Side-chain swaps in a nanobody directed at a DUF1579 domain-containing protein

The binder covers a surface made mostly of beta strands, together with a few adjoining loops, on a DUF1579 domain-containing protein from unclassified Betaproteobacteria. Aromatic and aliphatic side chains lie along the strands, interspersed with charged ones. All structures and binding outcomes described here are computed, and none has been measured.

Target sequence: MSGETSIRHEESKWHFEGVLRVRGNRPALQHNRYEIEPMRAGARSTHWTSSNPVLGTLRGRFVLAGDSILSFYSSPTGRYHGFECLQQRDQSRYSVRGAMMEEDKVISTWALELTAA

Starting nanobody sequence: QVQLQESGGGLVQAGGSLRLSCAASGRTSGILIMAWFRQTPGKEREFVAAILWRTGAALYADSVKGRLTISRGNAKNTVSLQMNVLKPDDTAVYYCAALQADDDEFNLYWGQGTQVTVSS

The predicted pose of the binder on its target:
């Protein structure tokens, strides 16, 4: 699985956008758009939101940890939640691993590489 | 806040195995993610593995997948890292980390580290 990503900066928000090619039982191109609160000086985490037509607006956090960004999030009711690790491989590449759960059951996992444009 | 203590590090020959453990104490409520990172001198801490505390779902770095396994330990509030088929490149200080909710904040806490040395 692979994808490309770009980040666009606005005065009060950052926009992260990527296209994924998903393999397996439900192959599709998936556009993911995130609105990210800009990281304050000295902070190690920030909030983000992402619209999902099936799950609703996902709300989460990005947390800086060593060579990686840890991410965790929930759907509006908390029925769905997930986490990811975005590990930086070099200045332009990240390895991304993630899982999403419905309540206590894992319903999706992914492994992909992102390249910054 | 949570306090983390790693154990199980040591010297092992290539191809060998070790099991690291991390015990969480103090305020342990609100732990969301437990993770292992490793660090060699002059580099940032490198992600190794993470586990979502509530469900046990785990994530792994590509470099360790298939050889290292993170799991909740048998003792309360512990996480383990089973390390098999060790290579000299696995030599590092291994740190336990916990992402914990503290009121309206989320904080990442680190243990003191345990040295793993893999000789050729």
């Amino acid at each position: 699985m692979s994808g490309e990503t770009s980040i666009r900066h606005e005065e009060s928000k950052w926009h992260f956008e990527g296209v994924l090619r998903v393999r397996g039982n439900r192959p599709a191109l998936q556009h993911n758009r995130y609105e990210i609160e800009p990281m304050r000086a000295g902070a190690r985490s920030t909030h983000w939101t992402s619209s999902n037509p099936v799950l609703g607006t996902l709300r989460g956090r990005f947390v800086l940890a060593g060579d990686s960004i840890l991410s965790f999030y929930s759907s509006p009711t908390g029925r769905y939640h997930g986490f990811e690790c975005l590990q930086q491989r070099d200045q332009s590449r990240y390895s991304v691993r993630g899982a999403m759960m419905e309540e206590d059951k894992v319903i999706s996992t992914w492994a992909l590489e992102l390249t910054a444009a | 806040q949570v306090q983390l203590q790693e154990s199980g590090g040591g010297l092992v020959q290539a191809g060998g195995s070790l099991r690291l453990s991390c015990a969480a104490s103090g305020r342990t409520s609100g732990i969301l993610i437990m993770a292992w990172f490793r660090q060699t001198p002059g580099k940032e801490r490198e992600f190794v593995a993470a586990i979502l505390w509530r469900t046990g779902a785990a994530l792994y770095a590509d470099s360790v997948k298939g050889r290292l396994t993170i799991s909740r330990g048998n003792a309360k509030n512990t996480v383990s890292l089973q390390m098999n088929v060790l290579k000299p490149d696995d030599t590092a200080v291994y740190y336990c980390a916990a992402l914990q909710a503290d009121d309206d904040e989320f904080n990442l806490y680190w243990g003191q580290g345990t040295q793993v040395t893999v000789s050729s």

Residues are numbered sequentially along each chain, not by an antibody scheme. Every swap is in the binder, and each variant is compared with the parent, the best design up to that point.

Predicted affinity following Ala50Thr turns out about the same. Ala50, in CDR2, only grazes target Phe83, whereas the larger threonine rests against the ring. The added contact brings no clear benefit, and the starting design remains the parent.

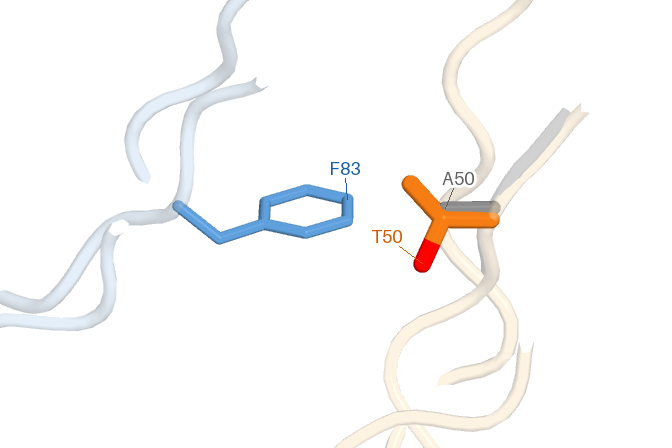
Ala50Thr beside target Phe83, with the old side chain in gray, the new one in orange and target residues in blue. The close-ups each come from a single predicted structure, whose polar contacts are dashed; only those that persist from model to model count as bonds in the text.

The variant with Leu59Lys and Leu108Ile shows much poorer predicted binding and cannot be placed reliably on the target. In the parent, CDR2 Leu59 lies across target Phe83, Glu84, Arg97 and Gly98, while CDR3 Leu108 meets target Ala65. Lysine would bring a positive charge near Arg97, and isoleucine branches closer to the backbone than leucine does. Either could disturb the fit, and neither is kept.

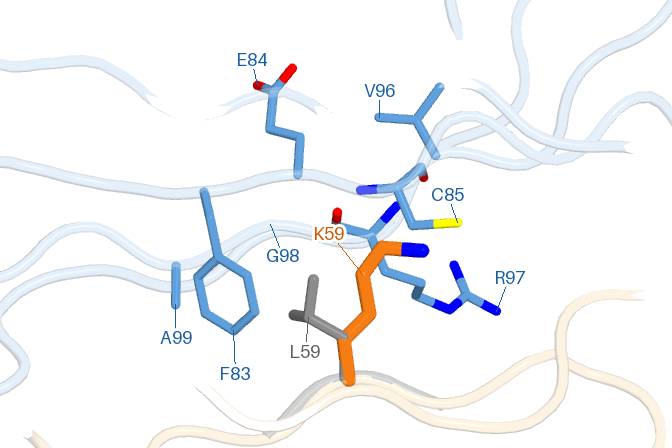
Leu59Lys laid onto the parent's pose, with target residues including Phe83, Glu84, Arg97 and Gly98.

With Leu32Pro, Arg54Lys and Leu59Thr, the binder is expected to bind far less avidly, and its position becomes uncertain. CDR1 Leu32 normally touches target Phe72. CDR2 Arg54 forms hydrogen bonds with target His81 and the backbone of Glu103, plus a salt bridge with target Asp104. Proline constrains the backbone, lysine offers fewer hydrogen bonds, and threonine has less reach than leucine. Their effects cannot be separated, and the parent stands.

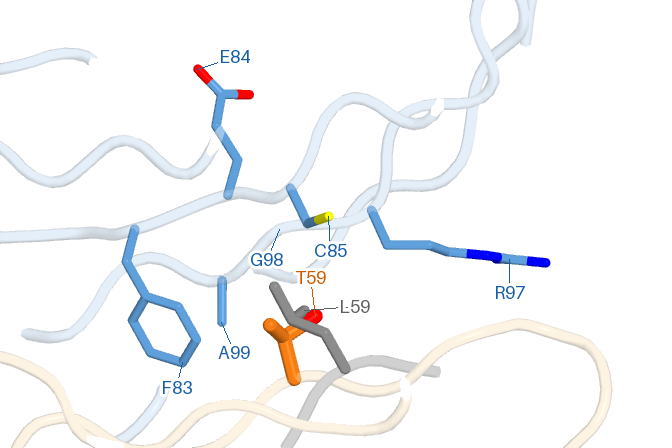
Leu59Thr with target residues including Phe83, Glu84, Arg97 and Gly98.

Our model estimates that Leu108Phe greatly diminishes binding, leaving no dependable pose. Here a single swap is responsible. Leucine sits against the small target Ala65, and a rigid aromatic ring probably cannot fit the same space. Leu108 stays.

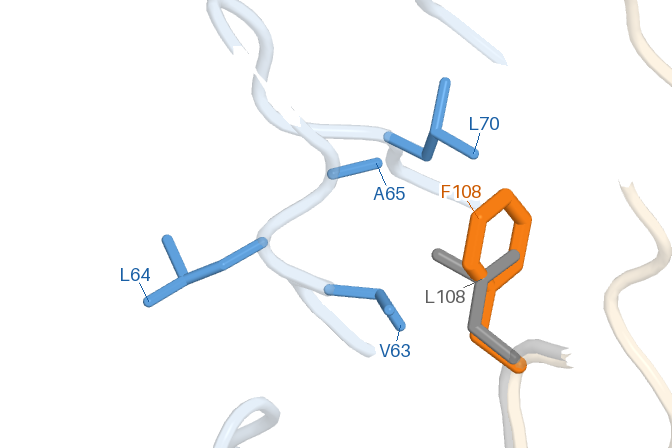
Leu108Phe laid onto the parent's pose, with target Val63, Leu64, Ala65 and Leu70.

Computed affinity following Leu32Asp, Ile51Leu and Leu59Gly turns out far lower, with no well-defined complex. Aspartate puts a charge where leucine met target Phe72, and glycine removes the side chain that covered target Phe83 and its neighbours. Both seem more disruptive than the conservative swap at CDR2 Ile51, which only brushes Phe83. All three are discarded.

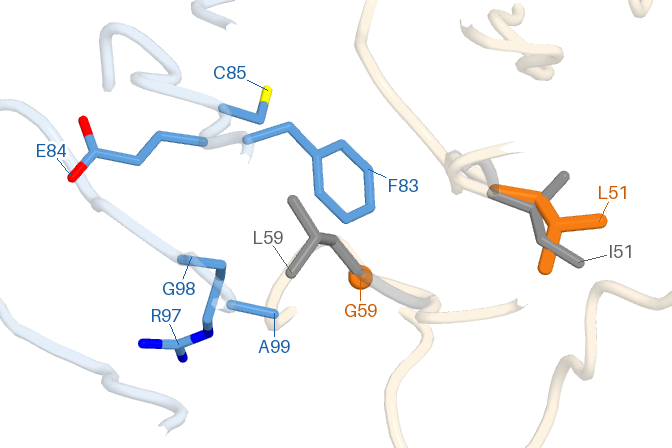
Leu59Gly and Ile51Leu laid onto the parent's pose, with target residues including Phe83, Arg97 and Gly98.

The variant combining Leu52Asn, Arg54Phe and Asp104Gly shows much weaker modelled binding and no trustworthy placement. CDR2 Leu52 lies on target Phe83 and Met101, a nonpolar setting that should suit asparagine poorly. Phenylalanine cannot reproduce the salt bridge of Arg54. The binder's Asp104, in CDR3, makes a backbone hydrogen bond to target Arg61, and glycine may loosen that loop. The parent is retained.

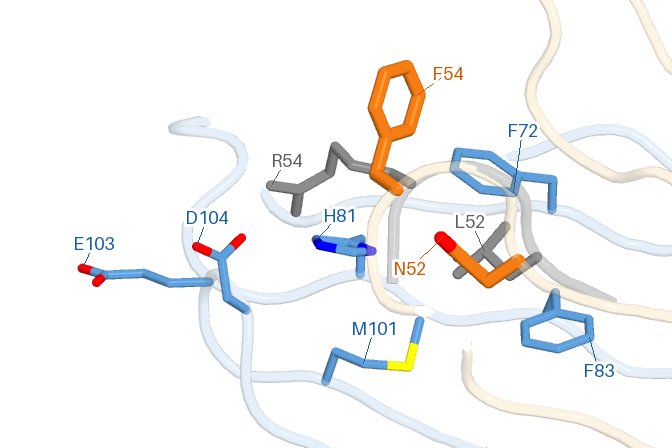
Leu52Asn and Arg54Phe with target residues including His81, Phe83, Met101 and Asp104.

With Ile33Phe and Leu59Thr, the binder is predicted to hold the target far less well, and no convincing pose emerges. CDR1 Ile33 and Leu59 both contact target Phe83 in the parent. Enlarging one while shortening the other plausibly spoils the fit around that ring, so neither swap carries forward.

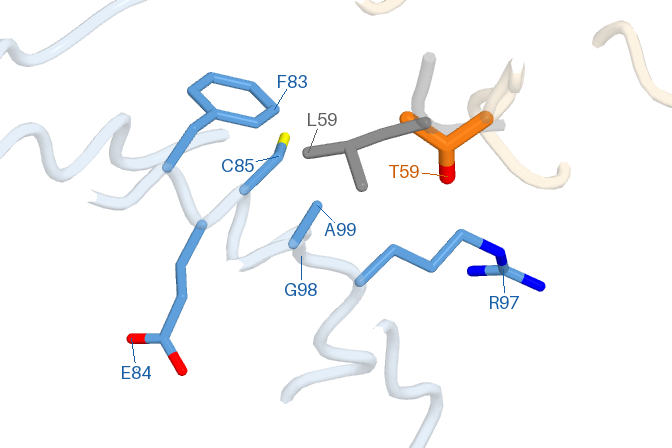
Leu59Thr with target Phe83, Glu84, Cys85, Arg97, Gly98 and Ala99.

The model estimates that Leu59Glu with Leu108Tyr sharply reduces binding, and it cannot settle on a pose. Glutamate could in principle pair with target Arg97, but it would also lie near Glu84 and the nonpolar Phe83. Tyrosine brings a ring to target Ala65, as phenylalanine did, which may alone account for the loss. The pair is dropped.

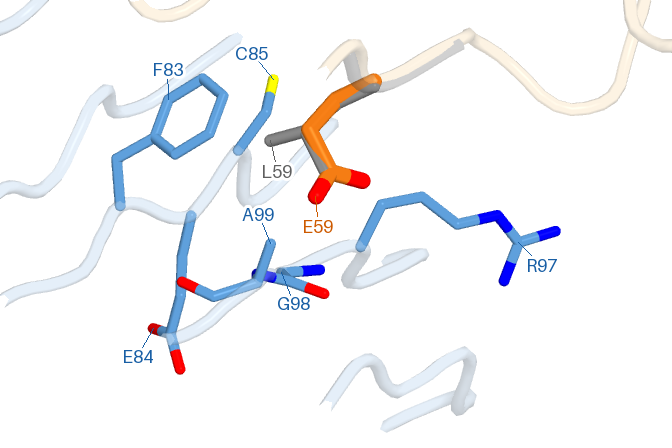
Leu59Glu laid onto the parent's pose, with target residues including Phe83, Glu84 and Arg97.

Predicted affinity following Arg54Gly and Leu59Phe turns out much lower, again without a reliable pose. Glycine gives up the arginine's side-chain bonds to target His81, Glu103 and Asp104. Phenylalanine keeps position 59 hydrophobic but may be too bulky against the strand at target Gly98. The parent is unchanged.

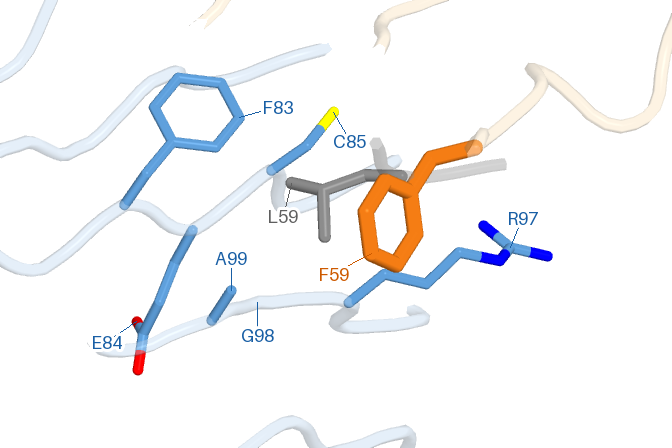
Leu59Phe with target residues including Phe83, Arg97 and Gly98.

The Ala101Glu variant shows better predicted binding. This CDR3 position makes no lasting contact with the target as either alanine or glutamate, so the contacts do not explain the gain. The variant becomes the parent.

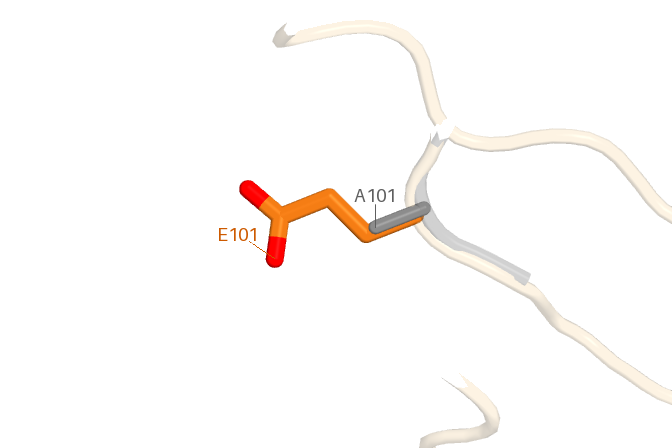
Ala101Glu, with no target residue close enough to be drawn.

With Ile33Met and Ile51Phe, the binder is expected to bind less avidly. Methionine keeps the contact with target Phe83 and also reaches Phe72, while Phe51 loses the faint touch that isoleucine had on Phe83. Elsewhere in the binder, Ala50 gains contact with Phe83 and Ala57 loses it. The swaps appear to rearrange the packing without improving it, and they are set aside.

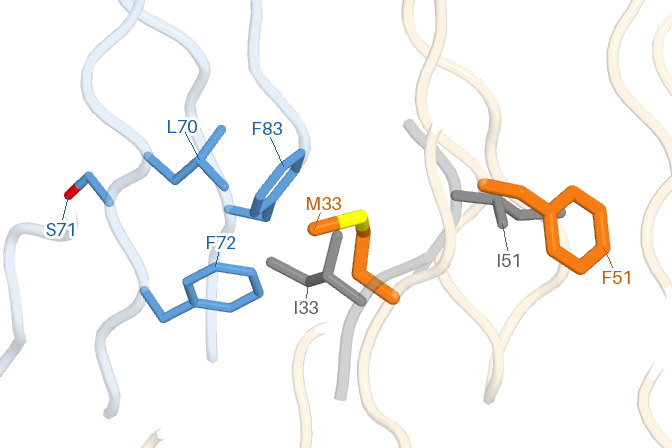
Ile33Met and Ile51Phe with target Leu70, Ser71, Phe72 and Phe83.

Our model estimates that Asp104Ser, Phe106Met and Leu108Met together diminish binding. In CDR3, Ser104 merely grazes target Arg61, without the former backbone hydrogen bond. Met106 keeps the phenylalanine's contact with Arg61 and adds target Phe72, and Met108 moves from target Ala65 to Leu70. The flexible methionines find nonpolar partners, but these may not make up for the lost bond and the vacated Ala65. None is adopted.

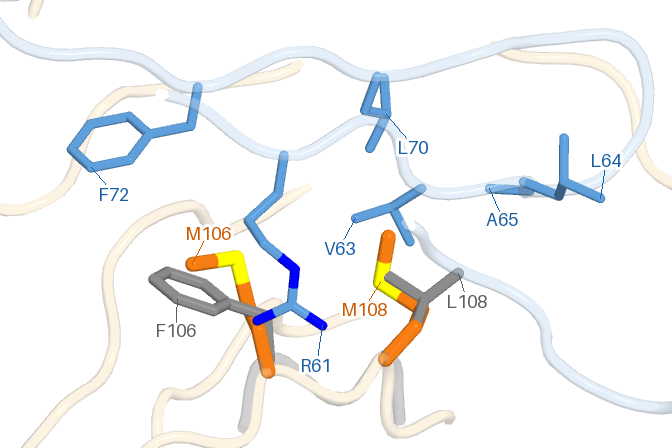
Phe106Met and Leu108Met with target residues including Arg61, Ala65, Leu70 and Phe72.

Modelled affinity following Ile33Thr, Thr55Ala and Glu105Asp turns out higher. Thr33 stays on target Phe83, and CDR2 position 55 shifts from target Asp104 to the nonpolar Met101. In CDR3, Glu105 had no stable partner, whereas the shorter Asp105 forms a salt bridge with target Arg61. Binder Arg54 loses its hydrogen bond to target His81, and the binder's Ala50 replaces Ala57 on Phe83. The new charge pair is a plausible source of the gain, though it is not tested alone. All three swaps enter the parent.

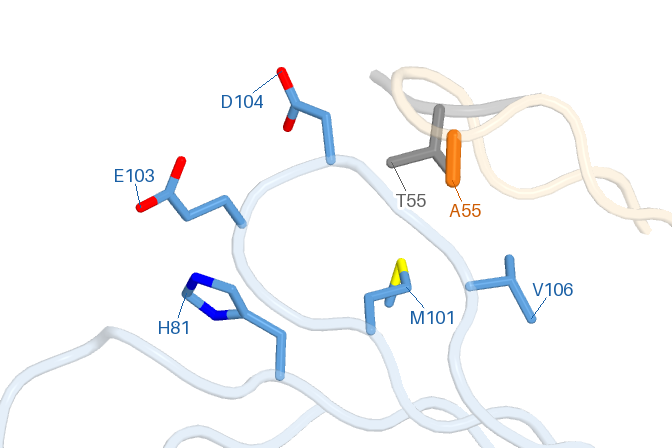
Thr55Ala with target residues including Met101, Glu103 and Asp104.

The variant with Leu52Trp, Leu59Asp and Asp104Tyr shows far poorer predicted binding and no credible pose. Tryptophan may crowd target Phe83 and Met101, aspartate puts a charge beside Phe83, and tyrosine adds bulk where the binder's backbone bonds to target Arg61. Any of these could be responsible, and the parent is kept.

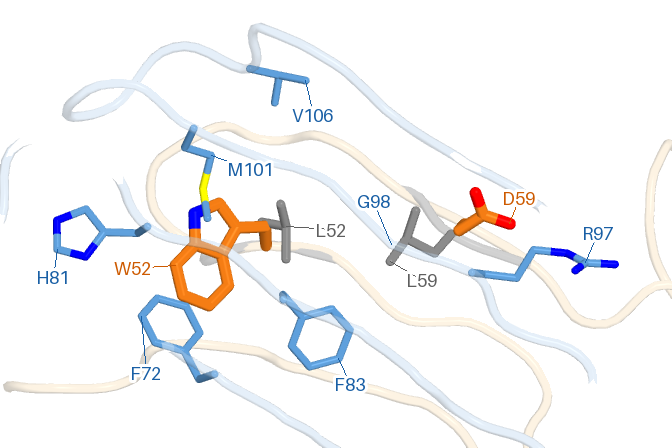
Leu52Trp and Leu59Asp laid onto the parent's pose, with target residues including Phe83, Arg97 and Met101.

With Ala50Phe and Leu52Phe, the binder is predicted to bind much less avidly. Both rings keep their predecessors' contacts and extend them, Phe50 to target Cys85 and Phe52 to target Ala99 and Val106. However, binder Leu59 comes off target Phe83, Leu32 off Phe72 and Glu44 off Asp67, while the binder's Leu99 and Leu108 pick up Phe72 and Leu70, respectively. Two added rings around Phe83 seem to displace established packing, and the variant is not taken further.

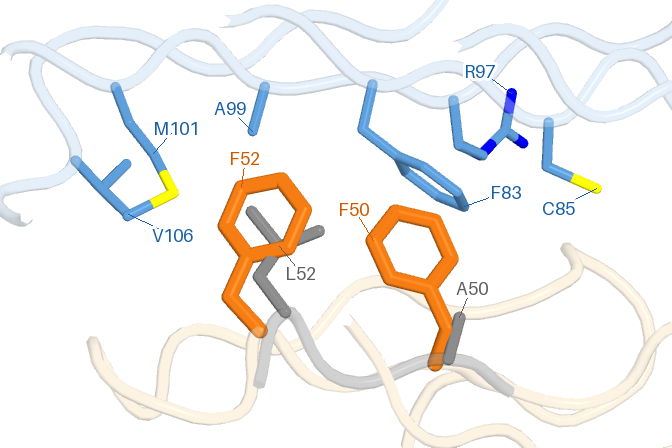
Leu52Phe and Ala50Phe with target residues including Phe83, Cys85, Met101 and Val106.

The model estimates that Leu32Val leaves binding essentially unchanged. Valine touches target Phe72 as leucine does, suggesting that a smaller aliphatic side chain suffices here. The parent keeps Leu32.

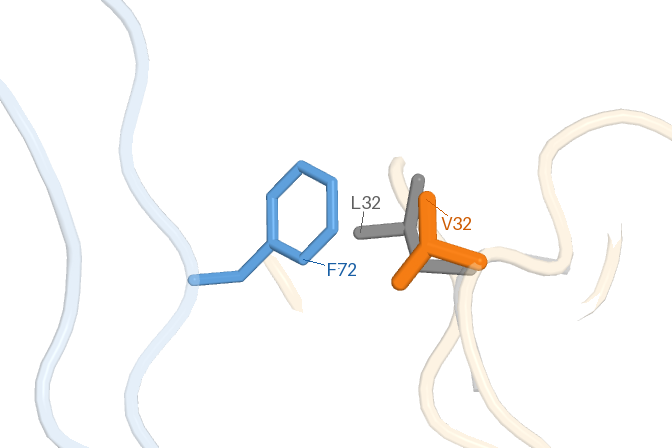
Leu32Val beside target Phe72.

Computed affinity following Ala50Leu and Trp53Leu turns out higher. Leu50 spans target Leu70 and Phe83, where alanine reached only Phe83. Binder Thr33 moves from Phe83 to Phe72, a ring that Leu52 also gains and Leu32 leaves. CDR2 position 53 has no persistent target contact before or after. Better filling of the hydrophobic patch by Leu50 is a reasonable explanation, but an indirect effect of removing tryptophan cannot be excluded. This variant becomes the parent.

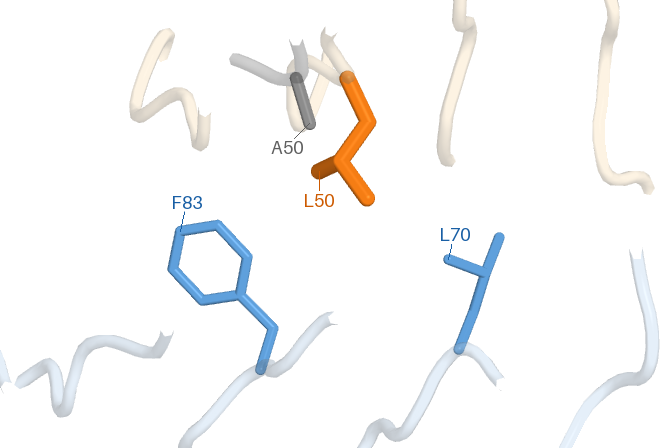
Ala50Leu with target Leu70 and Phe83.

The Asp104Ala variant shows much poorer predicted binding, and the binder shifts on the target. The backbone hydrogen bond from position 104 now goes to target Arg59 instead of Arg61. Framework Arg45 and Glu46 lose target Asp67, and Thr33 loses Phe72, despite new contacts such as a salt bridge from binder Glu44 to target Arg44. Although the original bond uses the backbone, the aspartate side chain probably helps position the loop, through its shape or its attraction to Arg61. Asp104 is retained.

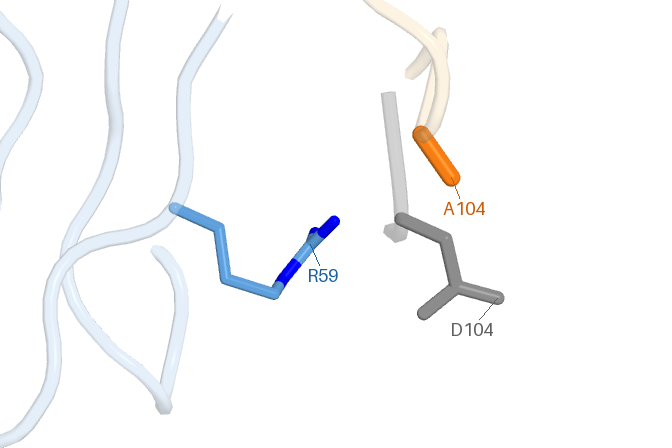
Asp104Ala near target Arg59, with the parent laid onto the variant's pose.

The best design overall carries Ile33Thr, Ala50Leu, Trp53Leu, Thr55Ala, Ala101Glu and Glu105Asp. Its predicted binding is far better than that of the starting design, and its interface is modelled with confidence.

Final sequence: QVQLQESGGGLVQAGGSLRLSCAASGRTSGILTMAWFRQTPGKEREFVALILLRAGAALYADSVKGRLTISRGNAKNTVSLQMNVLKPDDTAVYYCAALQEDDDDFNLYWGQGTQVTVSS

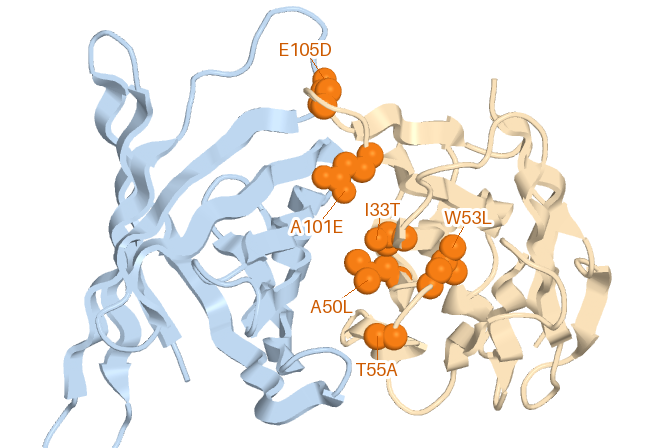
The whole final complex, with the target in pale blue, the binder in pale orange and side chains that differ from the start as orange spheres.

The predictions favor medium-sized aliphatic side chains over the target's Leu70, Phe72, Phe83 and Met101. Binder Leu50, Leu52 and Leu59 surround Phe83, while Thr33, Leu99 and Phe106 meet Phe72, and Leu108 suits Ala65. Every variant replacing Leu59 fares far worse in the model, although each carries other swaps too. Position 32 tolerates valine.

Around this patch, the modelled interface pairs binder Arg54 with target Asp104 and binder Asp62 with target Arg97. Framework Arg45 and Phe47 make backbone hydrogen bonds to target Asp67, an anchor never varied directly. In CDR3, the predictions favor acidic residues: Asp104 by target Arg61, Glu101 for reasons the contacts leave open, and possibly Asp105, which in the final model bonds to target Ser45 rather than Arg61. The clearest swaps to avoid are phenylalanine at 108 and alanine at 104, each of which causes a large predicted loss alone. Evidence from combined swaps also argues against aromatic rings at 50 and 52, and against charges placed on the target's nonpolar patch.